# A helical minibinder for LYR motif-containing protein 2

## The starting design and its site

The starting design is a 67-residue minibinder, two helices joined by a loop, that lies against a largely helical surface of LYR motif-containing protein 2 from Protostomia.

Target sequence: MSKLPKAALSLKQFMLRQEVLKLYREIFRTIRQVPDKHSQMELKAWARHDFETNRQQCDEVAIKMLIQHGRRSLTELKTSLQLSEVNGEKK

Starting binder sequence: MSKREKKKILKALIKIFERRIREQEEVIKEYAEKNPGSSSSGLFVASLLREIAKRVYNYYKREKKNI

In silico complex, binder last:
Amino acid sequence: MSKLPKAALSLKQFMLRQEVLKLYREIFRTIRQVPDKHSQMELKAWARHDFETNRQQCDEVAIKMLIQHGRRSLTELKTSLQLSEVNGEKK
Amino acid sequence: MSKREKKKILKALIKIFERRIREQEEVIKEYAEKNPGSSSSGLFVASLLREIAKRVYNYYKREKKNI
């Protein structure tokens, strides 16, 4: 019975980690759209802690869940925040 | 913009972010059902997105009260 090459497993892990990095970059960008500056500061600290914790995780199932649900949920949240900037911020 | 129009906009925004919170709660539930007793490492992003939505929701609730 043949085994998957180590290089193929490493490449898959590398690509999953790159997707997680991209996701957190977008989350930080999204936090900047939150209308309360105090909340932005606290959320950035939370997001940084989450990122560092998830980098330490080797659980492939958890990483796949992050990517699958995180991207869709983040897109919806970004759209909602963009709409609120147009409609909610009035001088 | 009138106070009435502003209240309508804030109501709509509150509803949008309430929906975001509920959808993130469903993601968290789905993970817990598929992985009973497991640590919450796969839930970190879902929890973060829920908290972001919750902070925005609370912000607009306060804005509406202060009209």

All structures and binding changes here are computed predictions, not laboratory measurements.

Binder helix 1 follows the target from Met65 to Asn87, with its Phe17 resting on target Leu77, Ser80, Leu81 and Ser84. Helix 2 lays Val45, Leu48, Leu49 and Ile52 on a mostly hydrophobic surface that includes target Leu23, Ile27, Ile31, Leu43 and Leu74. Each candidate is compared with the parent, the best design so far, and edits always refer to binder residues.

## The edges of the hydrophobic face

Grafting Leu13Val/Arg20Val/Phe44Ser onto the starting design is predicted to loosen its grip on the target. In helix 1, Val13 still touches target Ser84, but Val20 cannot form the arginine's salt bridge to target Glu76. At the start of helix 2, Ser44 trades aromatic packing on target Asp50, Thr53 and Asn54 for hydrogen bonds to Asp50 and Asn54. These bonds may be poor compensation for the lost charge pair and buried surface.

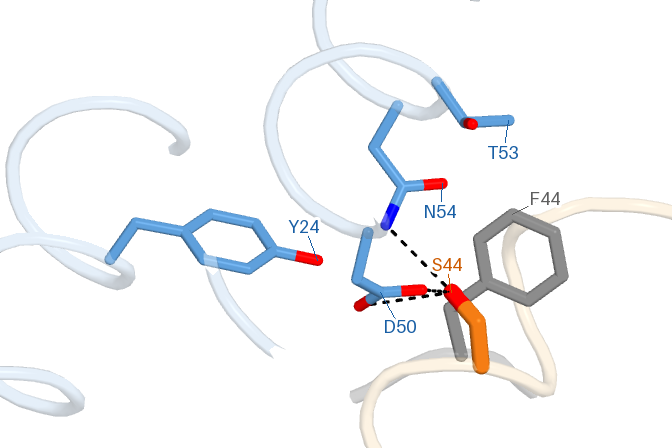
Phe44Ser beside target Tyr24, Asp50, Thr53 and Asn54, with the old side chain gray, the new one orange and target residues blue. These views use one predicted model apiece and draw its polar contacts as dashes; a bond that most other predictions lack is treated as absent in the text.

In the Phe44Trp/Glu51Lys candidate, the modelled interaction is strengthened. Trp44 keeps target Asp50 and Asn54 and exchanges Thr53 for the hydrophobic Phe51 and Leu66, which plausibly suit its larger ring. Lys51, further along helix 2, retains target Trp46 but leaves Leu43. Both edits are carried forward in the new parent, although their shares of the gain cannot be separated.

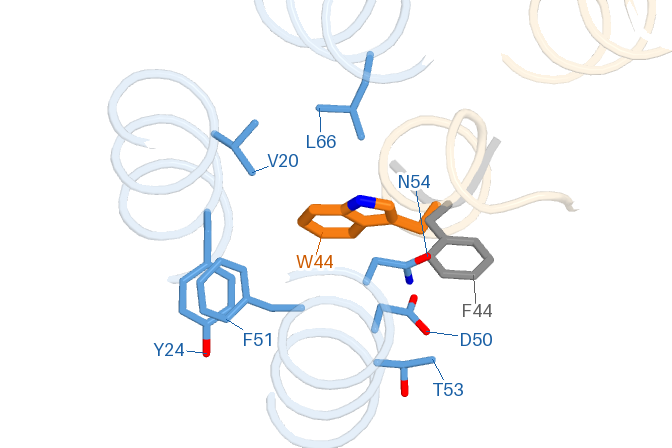
Phe44Trp among target Val20, Tyr24, Asp50, Phe51, Thr53, Asn54 and Leu66.

Under Gln24Asn/Ser39Ala, the interface is expected to become weaker. The shorter Asn24 in helix 1 still hydrogen-bonds to target Ser73, and loop position 39 makes no lasting contact either way. These local contacts do not explain the loss. Elsewhere, Trp44 shifts from target Phe51 to Tyr24, and Leu48 loses target Trp46.

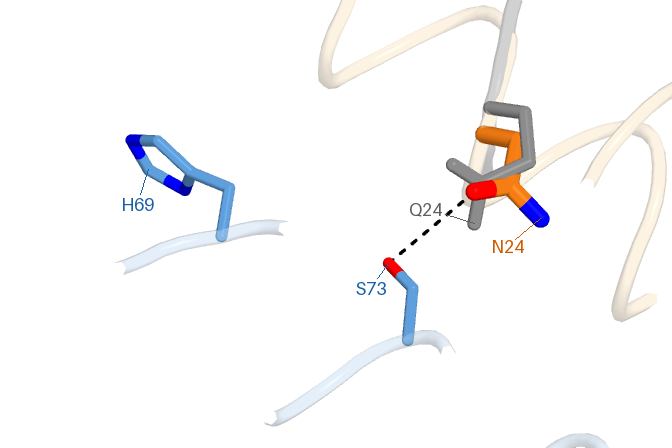
Gln24Asn beside target His69 and Ser73.

## The loop and the length of helix 2

Adding Gly42Gln/Tyr59Trp to the parent greatly loosens its predicted grip, and the candidate cannot be placed reliably on the target. In the parent, loop residue Gly42 grazes target Ala62 and Leu66, while Tyr59, late in helix 2, packs on target Pro35 and Asp36. Both edits add bulk, so crowding at either site is possible.

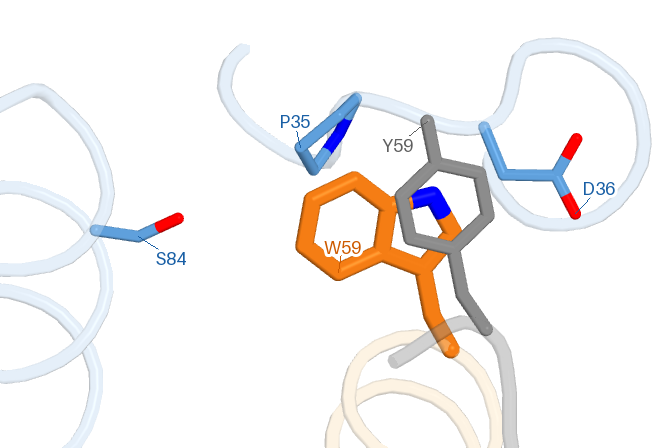
Tyr59Trp near target Pro35, Asp36 and Ser84.

In the Leu48Glu/Arg55Glu candidate, the computed interaction is severely weakened, with no dependable binding arrangement. Leu48 normally packs on target Ile27, Trp46 and Ala47, where a carboxylate would be costly to bury. Arg55 forms a salt bridge with target Glu42, which a glutamate would repel. Either mismatch could account for the result.

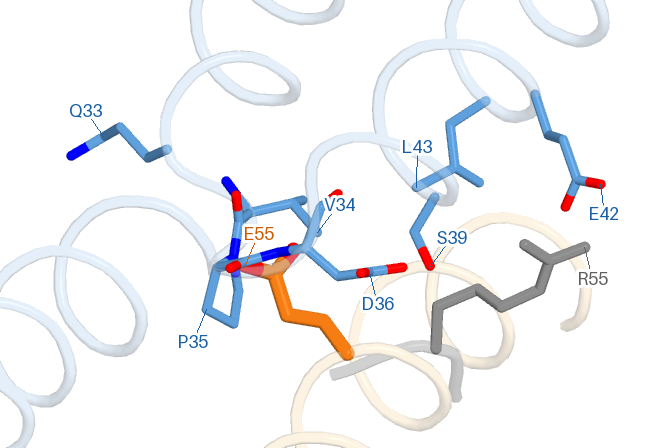
Arg55Glu, laid onto the parent's pose, with target Gln33, Val34, Pro35, Asp36, Ser39, Glu42 and Leu43.

Under Leu49Tyr/Lys51Met, the predicted interface becomes weaker. Tyr49 keeps the leucine's contacts with target Ile27, Ser73 and Leu74, and adds packing and a backbone hydrogen bond at target Gly70. Met51 moves from target Trp46 to Leu43. However, Trp44 loses target Phe51 and Val45 loses target Ile27, suggesting that the new contacts come at the expense of neighbouring packing.

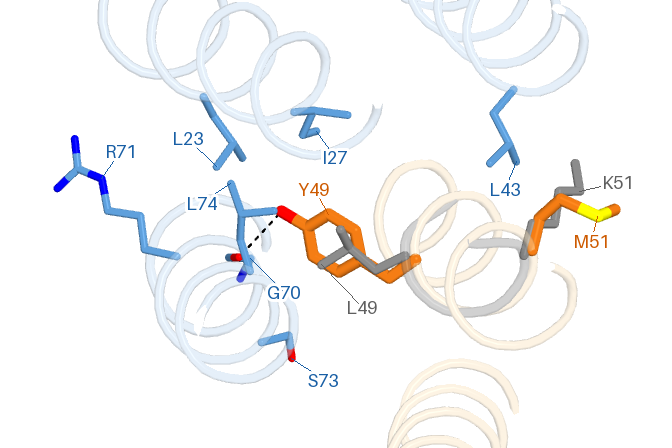
Leu49Tyr/Lys51Met with target Leu23, Ile27, Leu43, Gly70, Arg71, Ser73 and Leu74.

## The central contacts of both helices

Grafting Phe17Leu/Trp44Tyr/Leu49Tyr onto the parent sharply loosens its modelled grip and leaves its placement uncertain. The edits shrink the side chains facing target Leu77 and Leu81 (position 17) and target Phe51 and Leu66 (position 44), while enlarging the one facing target Leu74. With several packing sites disturbed together, no single cause can be assigned.

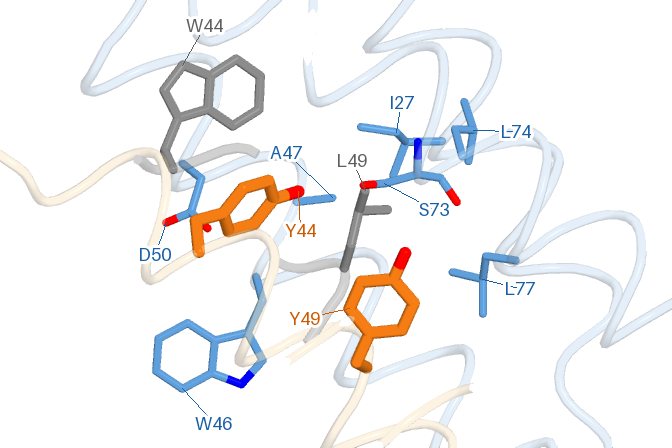
Trp44Tyr/Leu49Tyr, laid onto the parent's pose, with target Ile27, Trp46, Ala47, Asp50, Ser73, Leu74 and Leu77.

In the Phe17Tyr/Trp44Tyr candidate, the predicted interaction is greatly weakened. Tyr17 keeps target Leu77 and Ser80 but loses Leu81 and Ser84. Tyr44 leaves target Asp50, Phe51 and Leu66 to lie against the polar Thr53, Asn54 and Gln57. Hydrogen bonds from Arg20 to target Ser80 and from Ser41 to target Gln57 also disappear. Both rings give up hydrophobic partners, so one aromatic residue seems not to substitute freely for another.

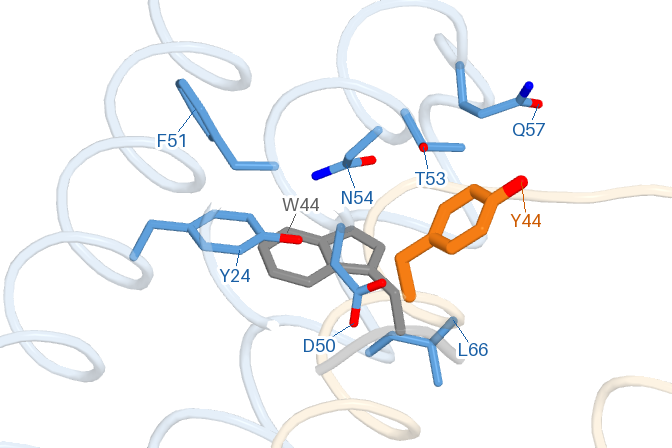
Trp44Tyr with target Tyr24, Asp50, Phe51, Thr53, Asn54, Gln57 and Leu66.

Under Met1Glu/Leu49His/Tyr59Val, the interface is expected to become much weaker, and no convincing complex emerges. Met1, at the binder's tip, has no steady partner in the parent. The likelier causes are a polar ring facing target Ile27 and Leu74 at position 49, and the removal of the ring covering target Pro35 at position 59.

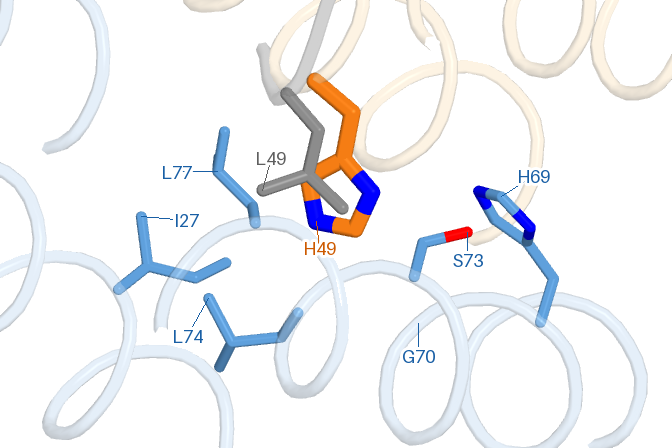
Leu49His, laid onto the parent's pose, with target Ile27, His69, Gly70, Ser73, Leu74 and Leu77.

Introducing Ser41Glu/Leu49Ala greatly loosens the predicted grip. In the loop, Glu41 preserves the hydrogen bond to target Gln57 but not the packing against it. Ala49 loses target Ile27 and Leu74 and only brushes Ser73 and Leu77. Trp44 and Val45 pick up the abandoned residues, perhaps a sign that the interface shifts around a cavity.

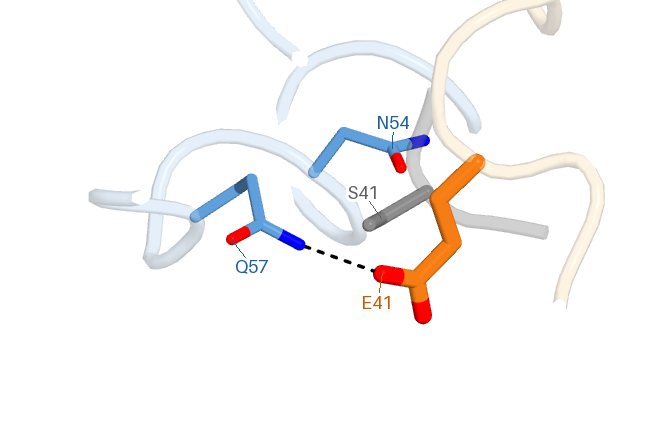
Ser41Glu beside target Asn54 and Gln57.

## Helix 2 and the surface around target Trp46

In the Lys51Ile/Tyr60Met candidate, the modelled interaction is severely weakened, and the binder finds no reliable position. Tyr60, near the end of helix 2, packs on target Ser84 and hydrogen-bonds to it, a role that methionine cannot fully take over. Ile51 puts a branched side chain where lysine lay on target Trp46, and may also contribute.

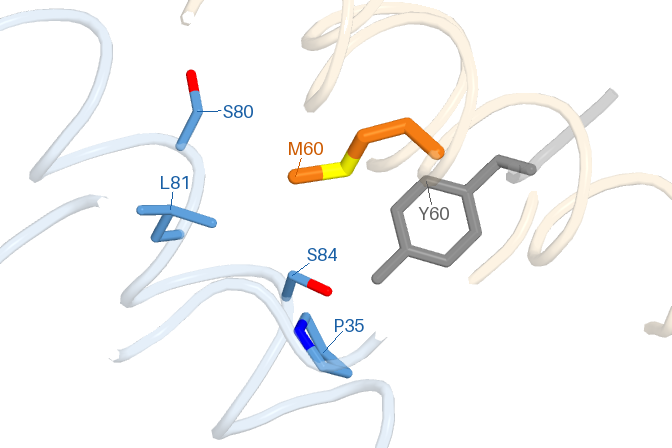
Tyr60Met with target Pro35, Ser80, Leu81 and Ser84.

Under Trp44Thr/Leu48Tyr/Lys51Met, the computed interface becomes far weaker, again without a trustworthy placement. Threonine is probably too short to span target Phe51 and Leu66, and tyrosine may overfill the leucine's space among target Ile27, Trp46 and Ala47. Met51 also removes the charge beside that tryptophan.

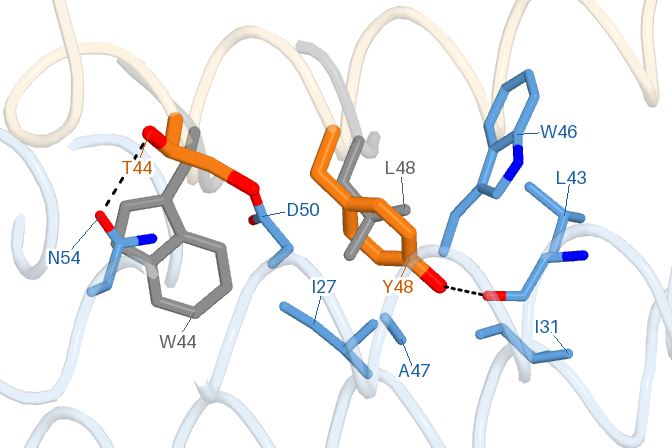
Leu48Tyr/Trp44Thr with target Ile27, Ile31, Leu43, Trp46, Ala47, Asp50 and Asn54.

Grafting Ala46Gly/Lys51Tyr onto the parent is predicted to loosen its grip. Tyr51 keeps target Trp46 and adds Leu43, but Phe17 loses target Leu77, and the hydrogen bonds to target Ser80 and Gln57 vanish. Binder position 46 has no steady contact before or after, though glycine may destabilize helix 2 by making its backbone more flexible.

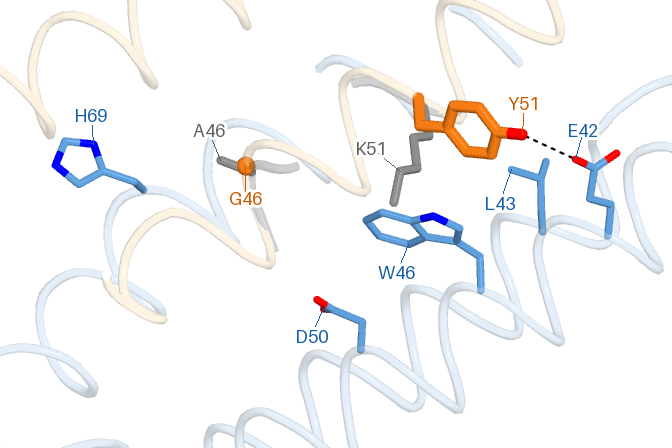
Lys51Tyr/Ala46Gly with target Glu42, Leu43, Trp46, Asp50 and His69.

In the Ile16Thr/Lys51Ala candidate, the predicted interaction is essentially preserved, and the parent stays. Position 16 in helix 1 only skims target Ser80 with either residue, and Ala51 still packs on target Trp46. The lysine's charge therefore appears dispensable, which hints that the earlier gain owes more to Trp44 or to removing the glutamate.

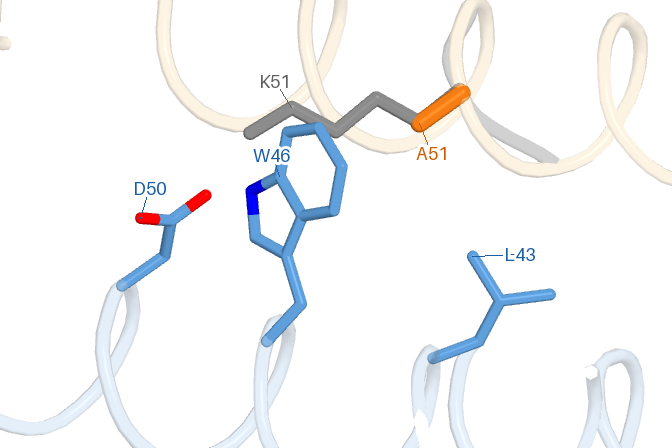
Lys51Ala beside target Leu43, Trp46 and Asp50.

## The two ends of the interface and its centre

Under Val27Tyr/Arg55Lys/Tyr59Phe, the interface is expected to become stronger. Tyr27 in helix 1 offers a ring to target His69, the valine's former partner. Lys55 keeps target Leu43 and the salt bridge to Glu42 while adding packing on Ser39 and Trp46. Phe59 covers target Pro35 and Asp36 without needing a hydroxyl, and binder Glu63 gains a salt bridge to target Lys91. The edits seem to refine existing contacts, though none can be credited alone. All are carried forward in the new parent.

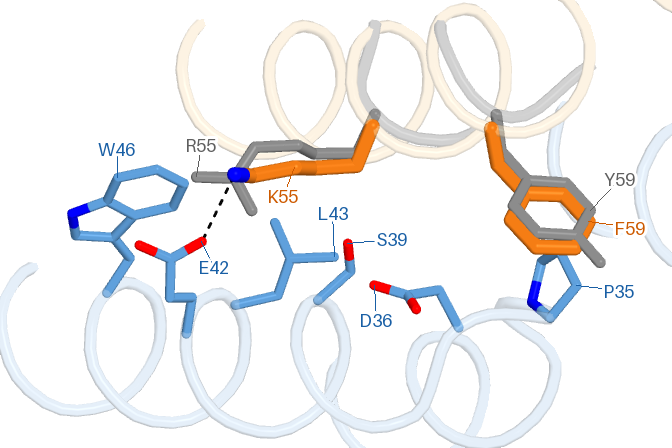
Arg55Lys/Tyr59Phe with target Pro35, Asp36, Ser39, Glu42, Leu43 and Trp46.

Adding Gly42Pro/Leu48Phe to this parent greatly loosens its modelled grip. Pro42 packs on target Ala62, which glycine only grazed, and Phe48 adds target Ile31 and Leu43 to the leucine's partners. Yet Leu49 loses target Ile27, and the salt bridge to target Lys91 breaks. The ring may wedge the surfaces apart, or proline may distort the loop, so touching more of the target need not mean fitting it better.

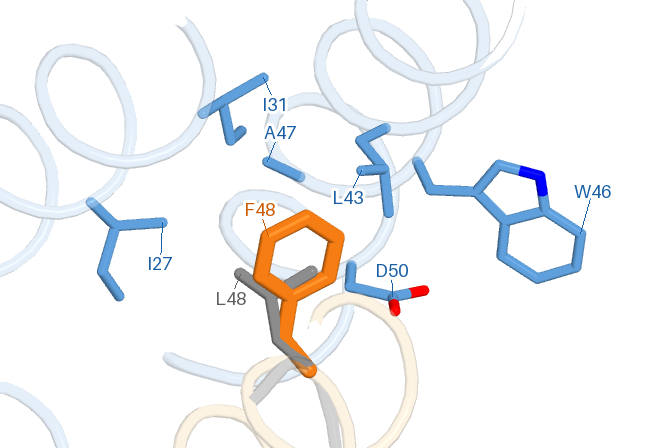
Leu48Phe among target Ile27, Ile31, Leu43, Trp46, Ala47 and Asp50.

In the Arg19Lys/Gln24Asp candidate, the computed interaction is about the same, and neither edit is kept. Position 19 in helix 1 has no steady partner, and Asp24 reproduces the glutamine's hydrogen bonds to target His69 and Ser73. Small changes elsewhere appear to cancel: Tyr27 gains a hydrogen bond to the backbone of target Met65, for example, while the salt bridge to target Lys91 is lost. Shortening position 24 is thus unlikely, by itself, to explain the earlier Asn24 result.

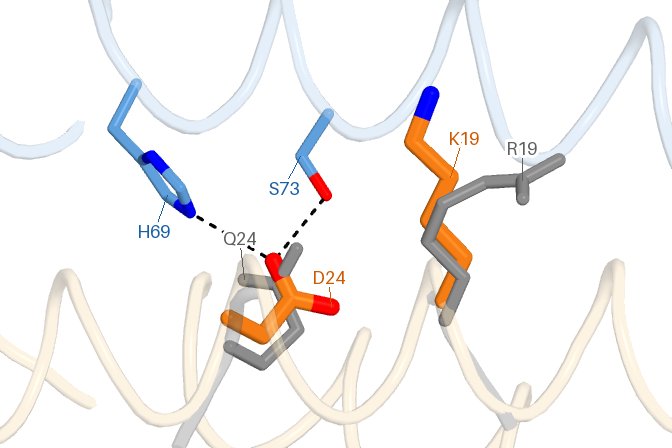
Gln24Asp/Arg19Lys with target His69 and Ser73.

## What the target asks of a binder

The best design carries Val27Tyr/Phe44Trp/Glu51Lys/Arg55Lys/Tyr59Phe. It is predicted to bind far better than the starting design, and its interface is modelled with confidence.

Final binder sequence: MSKREKKKILKALIKIFERRIREQEEYIKEYAEKNPGSSSSGLWVASLLRKIAKKVYNFYKREKKNI

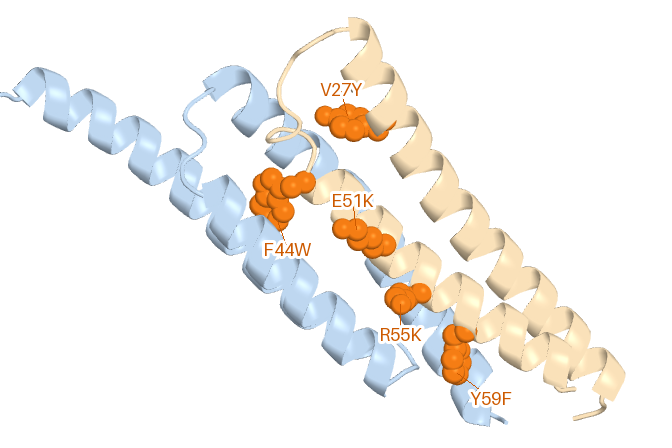
The final complex, with the target pale blue, the binder pale orange and side chains that differ from the start as orange spheres.

Because every candidate combines edits, preferences at single positions remain inferences. The predictions favor a medium-sized aliphatic core on helix 2, with leucines at binder positions 48 and 49 against target Ile27, Trp46 and Leu74, flanked by the untested Val45, Ile52 and Val56. Around it they favor particular rings: Trp44 reaching target Phe51 and Leu66, Phe17 on target Leu77 and Leu81, Phe59 on target Pro35, Tyr60 bonded to target Ser84, and perhaps Tyr27 on target His69.

At the polar margins, they favor a positive residue at binder position 55 opposite target Glu42, Arg20 near target Glu76 and Ser80, and glutamine or aspartate at 24 for target His69 and Ser73. Binder positions 16 and 19 appear tolerant, and 51 accepts lysine or alanine. The changes to avoid, on these predictions, are charge, rings or a cavity in the leucine core, a smaller residue at 44, a negative charge facing target Glu42, and replacement of the binder's loop glycine at 42.